# Substitutions in a minibinder against a histidine kinase

The target was a histidine kinase from Alphaproteobacteria, possibly a single domain of it.

Target sequence: MTLGGDGTAAFGRPGGESSRKACTRPIDLAHLSRQTLGDREIEREVLDLFVQQAVSVCDQLGAASPVERLRLAHALKGAARGVGAFAIADCVGRIETQPDDSGAVRHLSALIEEARDFIASISR

Starting binder sequence: DPPYEQLEKVLGDENPLFFEVYRKHWPRFKSKFEDYAAGIPDEEIRRAMYSALDRLEKKIEEAEAQ

Predicted structure:
Amino acid sequence: MTLGGDGTAAFGRPGGESSRKACTRPIDLAHLSRQTLGDREIEREVLDLFVQQAVSVCDQLGAASPVERLRLAHALKGAARGVGAFAIADCVGRIETQPDDSGAVRHLSALIEEARDFIASISR
Amino acid sequence: DPPYEQLEKVLGDENPLFFEVYRKHWPRFKSKFEDYAAGIPDEEIRRAMYSALDRLEKKIEEAEAQ
Repeated sequence: MTLGGDGTAAFGRPGGESSRKACTRPIDLAHLSRQTLGDREIEREVLDLFVQQAVSVCDQLGAASPVERLRLAHALKGAARGVGAFAIADCVGRIETQPDDSGAVRHLSALIEEARDFIASISR
Repeated sequence: DPPYEQLEKVLGDENPLFFEVYRKHWPRFKSKFEDYAAGIPDEEIRRAMYSALDRLEKKIEEAEAQ
């Protein structure tokens, strides 16, 4: 089983990711459903915990030491990829590799709010 | 893509969030995972799925036993 990274020819063209932002939902629900086997209770709980972690990380990043910043960003990246929040995963990946980019932290905050709104909209 | 991919990441301590959710709902998730695996025609993939499930169950049991 190989996750060949960004070398996949059908998707992930370098430099083209931003063109899909208007159509891309904050959470890839098909991906999430695969990881939870369609269990609504598990889906709801994992999304709740994800939002809690995302908010917590975002709040801590400003005051975190460089070591703590890497650890926090890496952990959120893994969680985001797991739930299908790929825009958030990409954003924290940038924070992980470019620690002085304060614009990325503001971007992360906006992405988290979009995800919270989306999750609220599908929880009715 | 397949659900056992996430199990392997949890087994490698790469996603503690999913570990906690799987642990909290373990009997139900295990049953659903077994049903999913039973429908996989490739025997080697099916065996890998059951192996990952068993290892995750043991990891959960160790965490519960303290």

All structures were computed, and every effect reported here rests on a prediction model's assessment of the interface, not on measurement.

1. We began with D1→S/H25→F. The binder's D1 formed a salt bridge with target R34 and a backbone hydrogen bond to Q35. Its loop residue H25 lay against target E41 and I42 and hydrogen-bonded to E45. The variant ranked higher and became the template, the design on which further substitutions were made. S1 only grazed the target, while F25 covered E41, I42 and E45. A nonpolar ring may suit the isoleucine and the carbon stems of those glutamates, though either substitution could have brought the gain.

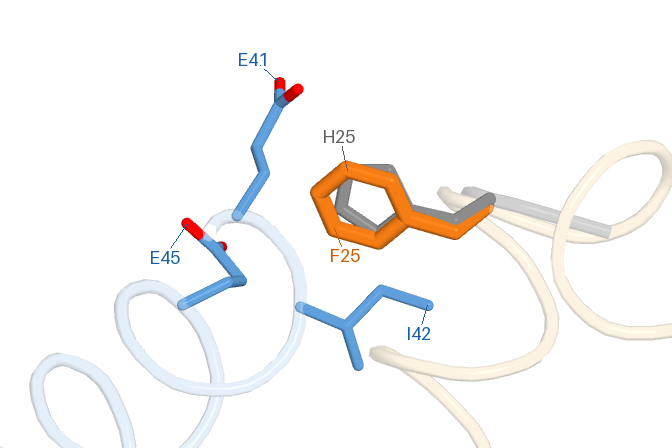
H25→F, with the old side chain in gray, the new one in orange, and target E41, I42 and E45 in blue. Dashes in these pictures mark polar contacts in a single prediction; the text goes by what most predictions agree on, which may be fewer bonds.

2. Next came N15→Q, in a binder loop where the asparagine hydrogen-bonded to the backbone of target G78. The modelled interface improved, and the glutamine was carried forward. It made the same bond, and elsewhere binder Q6 and Y22 recovered contacts with target Q35 that the first variant had lost. Perhaps the extra methylene let the amide reach its partner while the neighboring helices settled more comfortably.

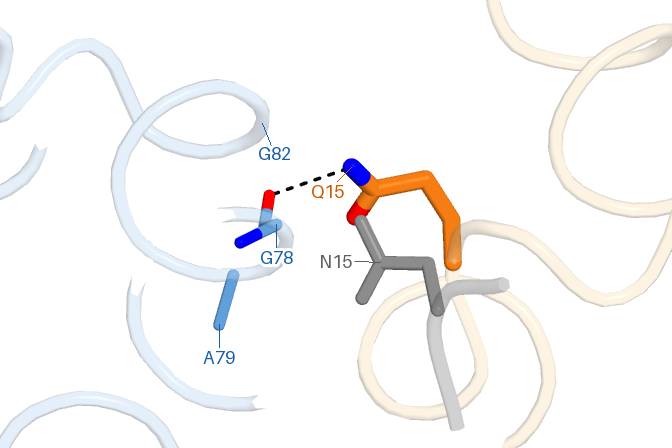
N15→Q beside target G78, A79 and G82.

3. K24→N/F29→Y changed two binder helices. K24, in the second, formed a salt bridge with target E45, and F29, in the third, rested on target L37 and I42. This was a far poorer predicted binder, so the template stayed. N24 traded the salt bridge for a hydrogen bond. Y29 left L37 and bonded to the backbone of target Q35, while binder Y22 lost its own bond there. The cost may have come from the missing charge pair, competition between the tyrosines, or both.

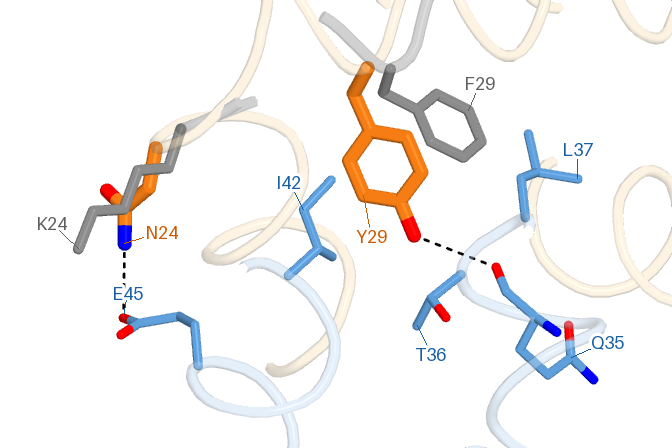
K24→N/F29→Y with target Q35, T36, L37, I42 and E45.

4. In L17→M/F25→L, both positions stayed hydrophobic. L17, in the binder's second helix, touched target V46, L49 and F50, and F25 lay over target E41, I42 and E45. The ranking was essentially unchanged, and neither substitution was kept. M17 exchanged V46 for target A79, and L25 met the same partners as the phenylalanine. That suggested position 25 could manage without an aromatic ring, given enough nonpolar bulk.

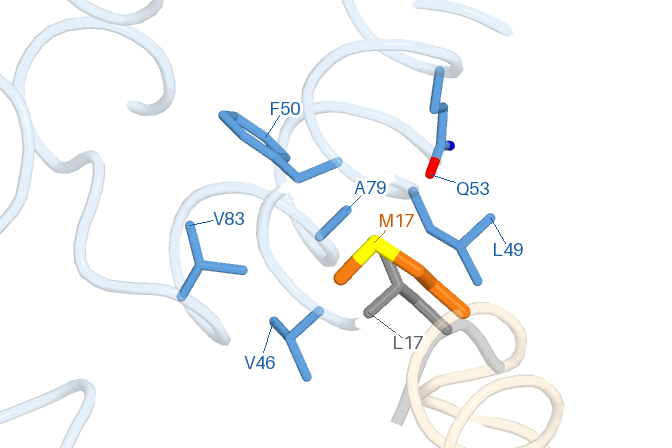
L17→M among target V46, L49, F50 and A79.

5. Then came V21→A/R28→K. Binder V21, in the second helix, sat against target E45 and V46, while R28, in the third, formed salt bridges with target D39 and E41. This variant ranked higher and took over as the template. A21 kept the valine's partners, and K28 kept the salt bridges while also lying along D39. Nearby, binder F18 reached target L32, and binder L17 shifted from V46 to A79. A smaller residue at 21 may have let the helix seat more snugly, but its effect was not separated from the lysine's.

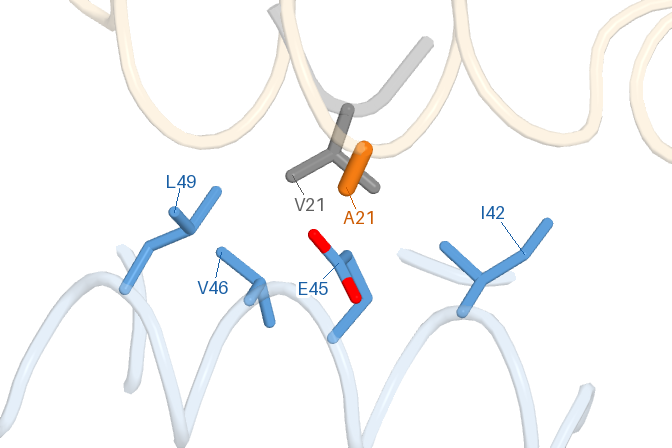
V21→A facing target I42, E45, V46 and L49.

6. Q6→V/Y22→E involved two neighbors of target Q35. Q6, in the binder's first helix, leaned on it, and Y22, in the second, bonded to its backbone and touched target I42. The modelled interface deteriorated sharply, and the variant was dropped. V6 still met Q35, but E22 found no lasting partner. Losing the tyrosine seemed the likelier cause, especially as its replacement brought a negative charge toward an acidic stretch of the target.

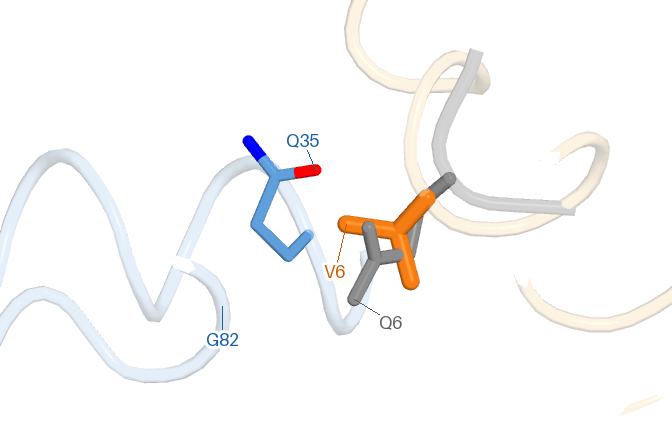
Q6→V near target Q35 and G82.

7. A21→F was tried alone, replacing the binder methyl group that faced target E45 and V46. It ranked far lower, and alanine stayed. The ring touched target I42 and V46, but binder F18 lost its hold on target L32 and V46. Bulk at 21 probably propped the helix away from the surface, so that a new contact came at the expense of a neighbor's fit.

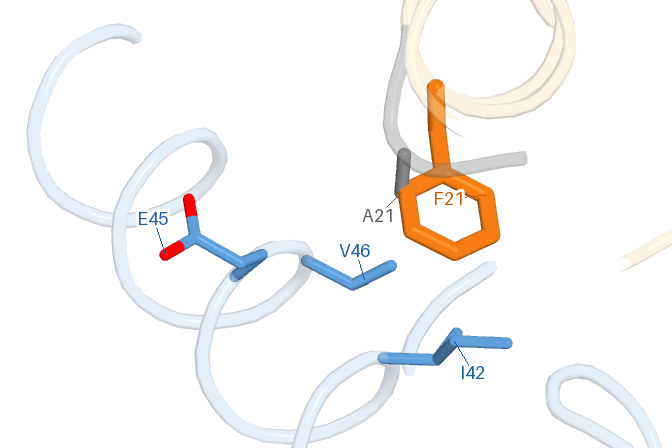
A21→F against target I42, E45 and V46.

8. K32→M removed a charge from the binder's third helix, where the lysine ran alongside target L37 and D39. The result was neither a better nor a poorer predicted binder, and the template kept its lysine. Methionine touched the same residues. Apparently a long side chain served here whether or not it ended in a positive charge.

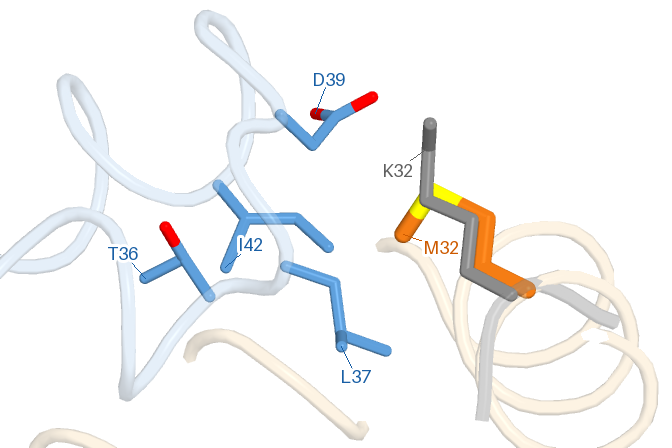
K32→M with target T36, L37, D39 and I42.

9. P3→I/Y36→V altered residues in the binder's first and third helices, both in contact with target L37. The modelled interface held about level, and the variant was not adopted. I3 touched target Q35 as well as L37, whereas the shorter V36 hardly reached L37. Either both positions were tolerant, or a gain at one offset a loss at the other.

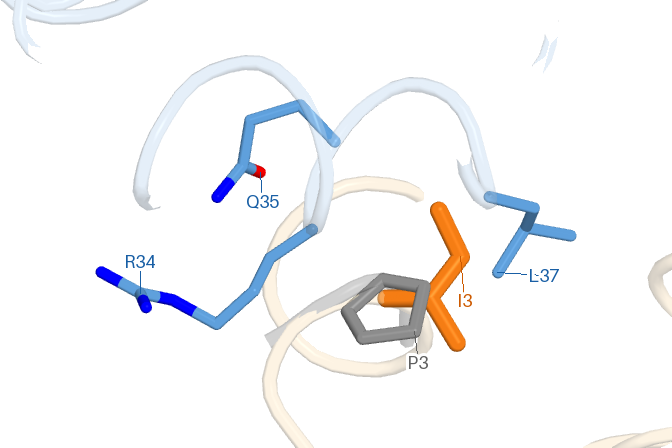
P3→I beside target R34, Q35 and L37.

10. F18→I changed a residue of the binder's second helix that nestled among target L32, Q35, V46, G82 and V83. The variant ranked lower and was set aside. Isoleucine retained Q35, V46 and G82 but missed L32 and V83, and binder Y22 came away from target I42. Being hydrophobic was evidently not enough: the shorter, branched side chain probably could not fill the space that the flat ring had occupied.

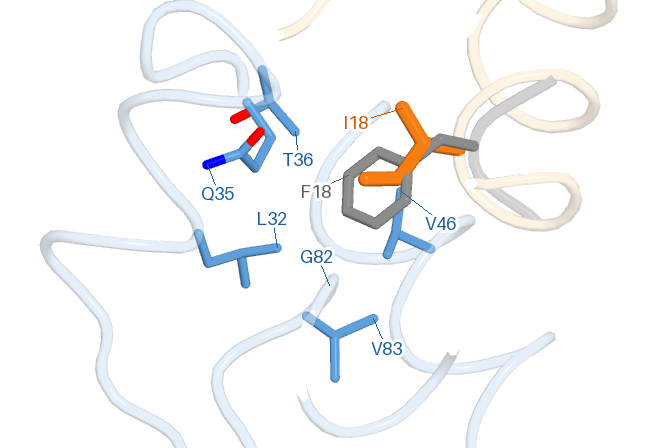
F18→I among target L32, Q35, T36, V46, G82 and V83.

11. The next pair was L17→I/F33→Y. Binder L17 contacted target L49, F50 and A79, and F33, in the third helix, rested on target L37. The ranking scarcely moved, leaving the template in place. I17 touched target V46 instead of A79, and Y33 stayed on L37. A few contacts elsewhere slipped, but both substitutions preserved nonpolar surface against the target, which may be why they were tolerated.

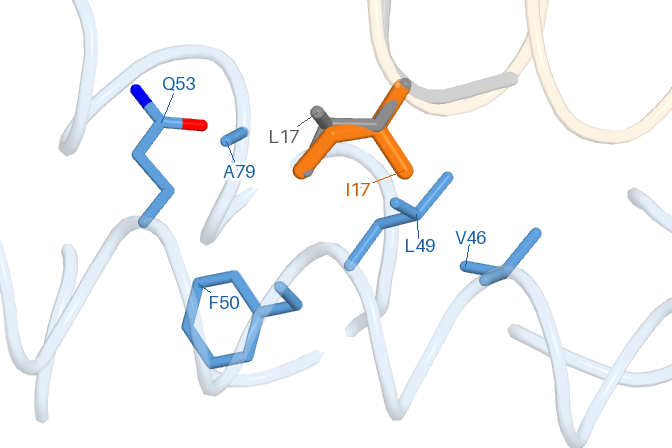
L17→I with target V46, L49, F50 and A79.

12. P2→Q replaced a proline at the start of the binder's first helix, where it touched target R34. The modelled interface was about as good as before, and proline was retained. Glutamine kept the contact and added a hydrogen bond to R34. Such a bond may bring little when both partners could bond just as well to water.

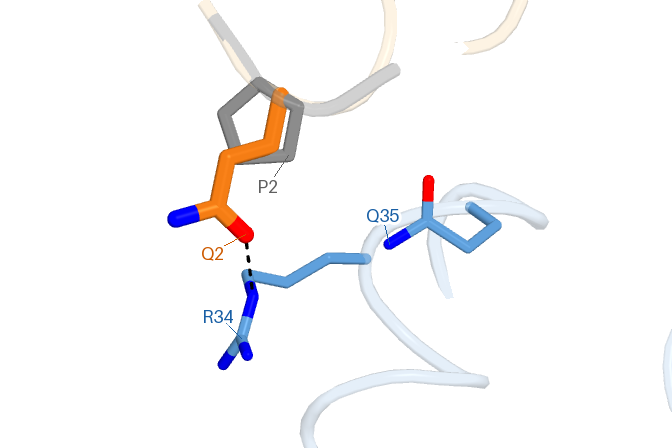
P2→Q next to target R34 and Q35.

13. F25→V/K28→M concerned the target's acidic stretch, where binder F25 covered E41, I42 and E45 and binder K28 paired with D39 and E41. The variant was a much poorer predicted binder and was discarded. V25 only brushed E41 and I42. M28 lay against D39, E41 and I42 but could form no salt bridges. Lost coverage and lost charge pairing were both plausible causes, and this variant could not distinguish them.

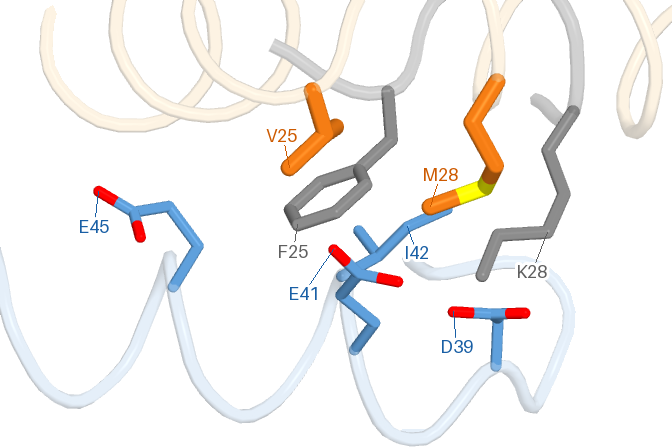
F25→V/K28→M opposite target D39, E41, I42 and E45.

14. With Q6→S/F29→N, smaller polar residues replaced binder Q6, which touched target Q35, and binder F29, which touched target I42. The modelled interface deteriorated, and the template stood. S6 still met Q35. N29 gave up I42 and hydrogen-bonded to target D39, while binder F33 picked up contacts with both. The new bond probably failed to make up for the missing ring, although the serine may have contributed too.

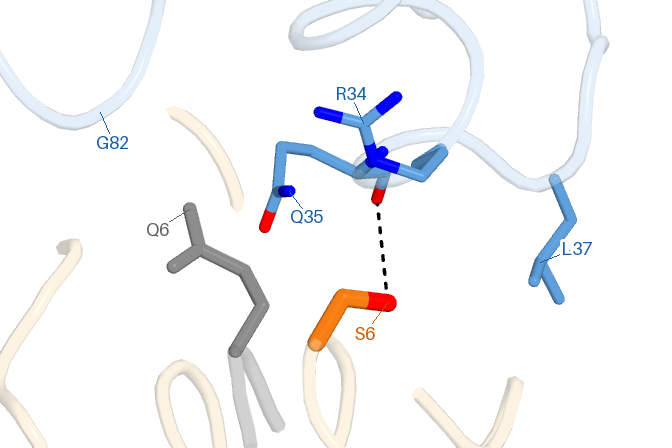
Q6→S near target R34, Q35, L37 and G82.

15. L17→R/K24→A moved a positive charge along the binder's second helix. L17 had faced target L49, F50 and A79, and K24 had paired with target E45. This variant ranked far lower and was not kept. The prediction could not place the binder reliably, so there were no new contacts to read. On chemical grounds, pressing arginine into a hydrophobic patch would be costly, and alanine could not replace the salt bridge.

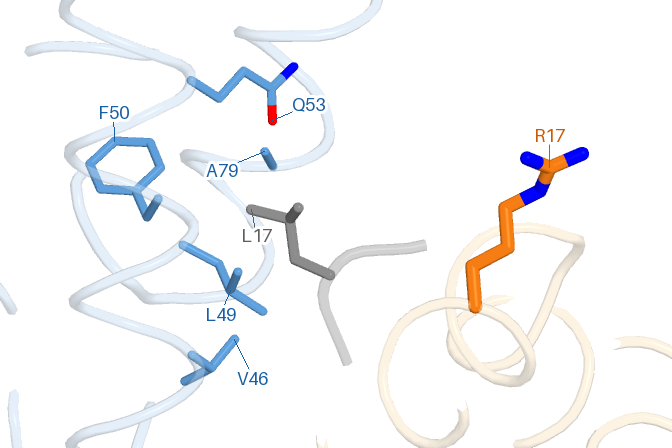
L17→R, laid onto the template's pose, with target V46, L49, F50, Q53 and A79.

16. A21→M put a long, flexible side chain where the binder's alanine met target E45 and V46. The modelled interface deteriorated greatly, and alanine again remained. M21 touched target I42 and V46, but binder F18 lost target L32, and binder Y22 lost both I42 and its bond to the Q35 backbone. Phenylalanine and methionine had now each been tested alone here, and both pointed to a shortage of room.

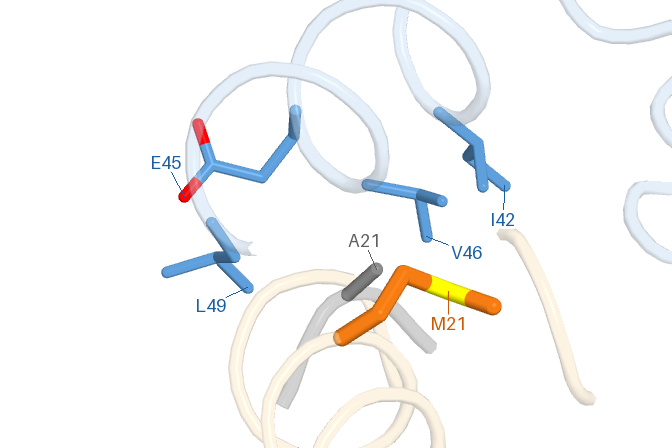
A21→M facing target I42, E45, V46 and L49.

17. In Y22→D/F25→Y, the binder residues replaced were the tyrosine that spanned target Q35 and I42 and the phenylalanine over target E41, I42 and E45. A far poorer predicted binder resulted, and the template was unchanged. No dependable arrangement of the complex emerged, so contacts could not explain the drop. It did echo the sixth variant, which also had an acid at 22, but harm from the added hydroxyl at 25 could not be excluded.

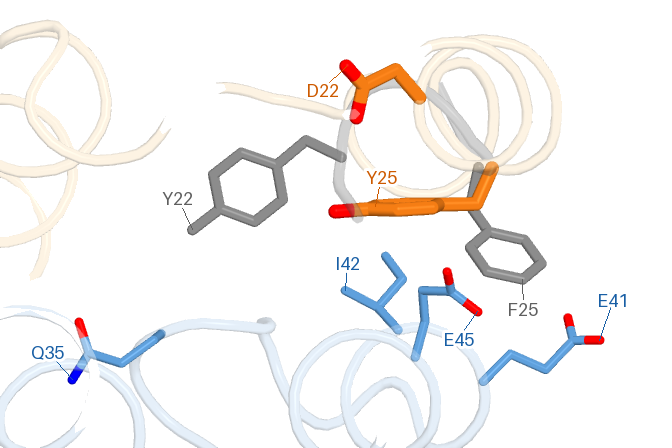
Y22→D/F25→Y, laid onto the template's pose, with target Q35, E41, I42 and E45.

18. Q6→G/F25→H removed the binder side chain that leaned on target Q35 and restored histidine where F25 met target E41, I42 and E45. It ranked much lower and was dropped. G6 made only glancing contact with Q35, and binder P2 left target R34, while H25 kept the phenylalanine's partners. Glycine may have loosened the first helix, and the more polar ring may have suited its site less well, in keeping with the first variant.

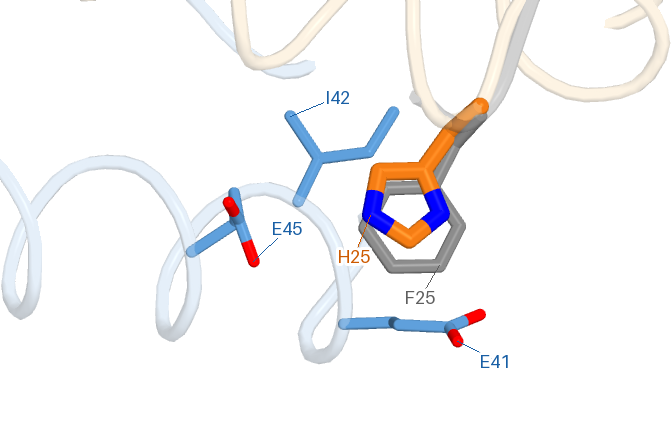
F25→H over target E41, I42 and E45.

The best design overall was therefore the fifth variant, carrying D1→S/N15→Q/V21→A/H25→F/R28→K. It ranked far higher than the starting design, and its interface was predicted with confidence.

Final binder sequence: SPPYEQLEKVLGDEQPLFFEAYRKFWPKFKSKFEDYAAGIPDEEIRRAMYSALDRLEKKIEEAEAQ

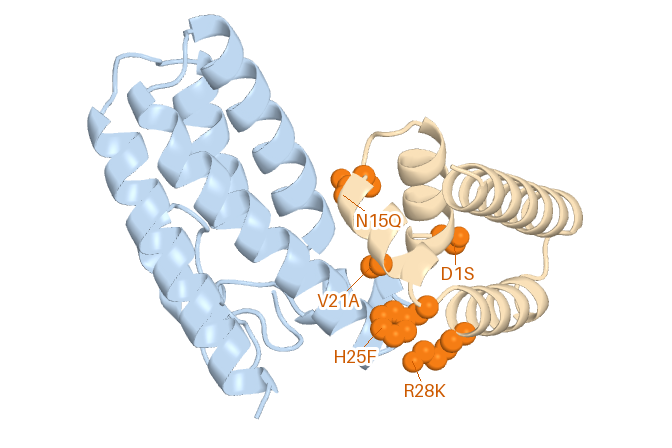
The whole final complex, with the target in pale blue, the binder in pale orange, and side chains that differ from the start as orange spheres.

So what did this target want from a binder? The clearest lessons came from single substitutions. The predictions favored phenylalanine over isoleucine at binder position 18, reaching target L32, V46 and V83. They favored a small alanine at 21, facing target E45 and V46, and glutamine over asparagine at 15, bonding to the backbone of target G78.

Paired substitutions gave less certain guidance. They pointed to a hydrophobic residue at binder position 17 against target L49 and F50, tyrosine at 22 for the target's Q35 backbone, and phenylalanine or leucine at 25 with phenylalanine at 29 around target I42. Positive charges at binder positions 24 and 28 appeared to suit target E45, D39 and E41. Binder positions 2, 3, 32, 33 and 36 tolerated the substitutions tried.

Above all, the predictions argued against bulk at binder position 21. They also disfavored variants with an acid at 22, arginine at 17, a more polar residue at 29, valine or histidine at 25, glycine at 6, or no charge at 24 or 28. What they favored was a closely fitted nonpolar center with positive charges beside the target's acidic stretch.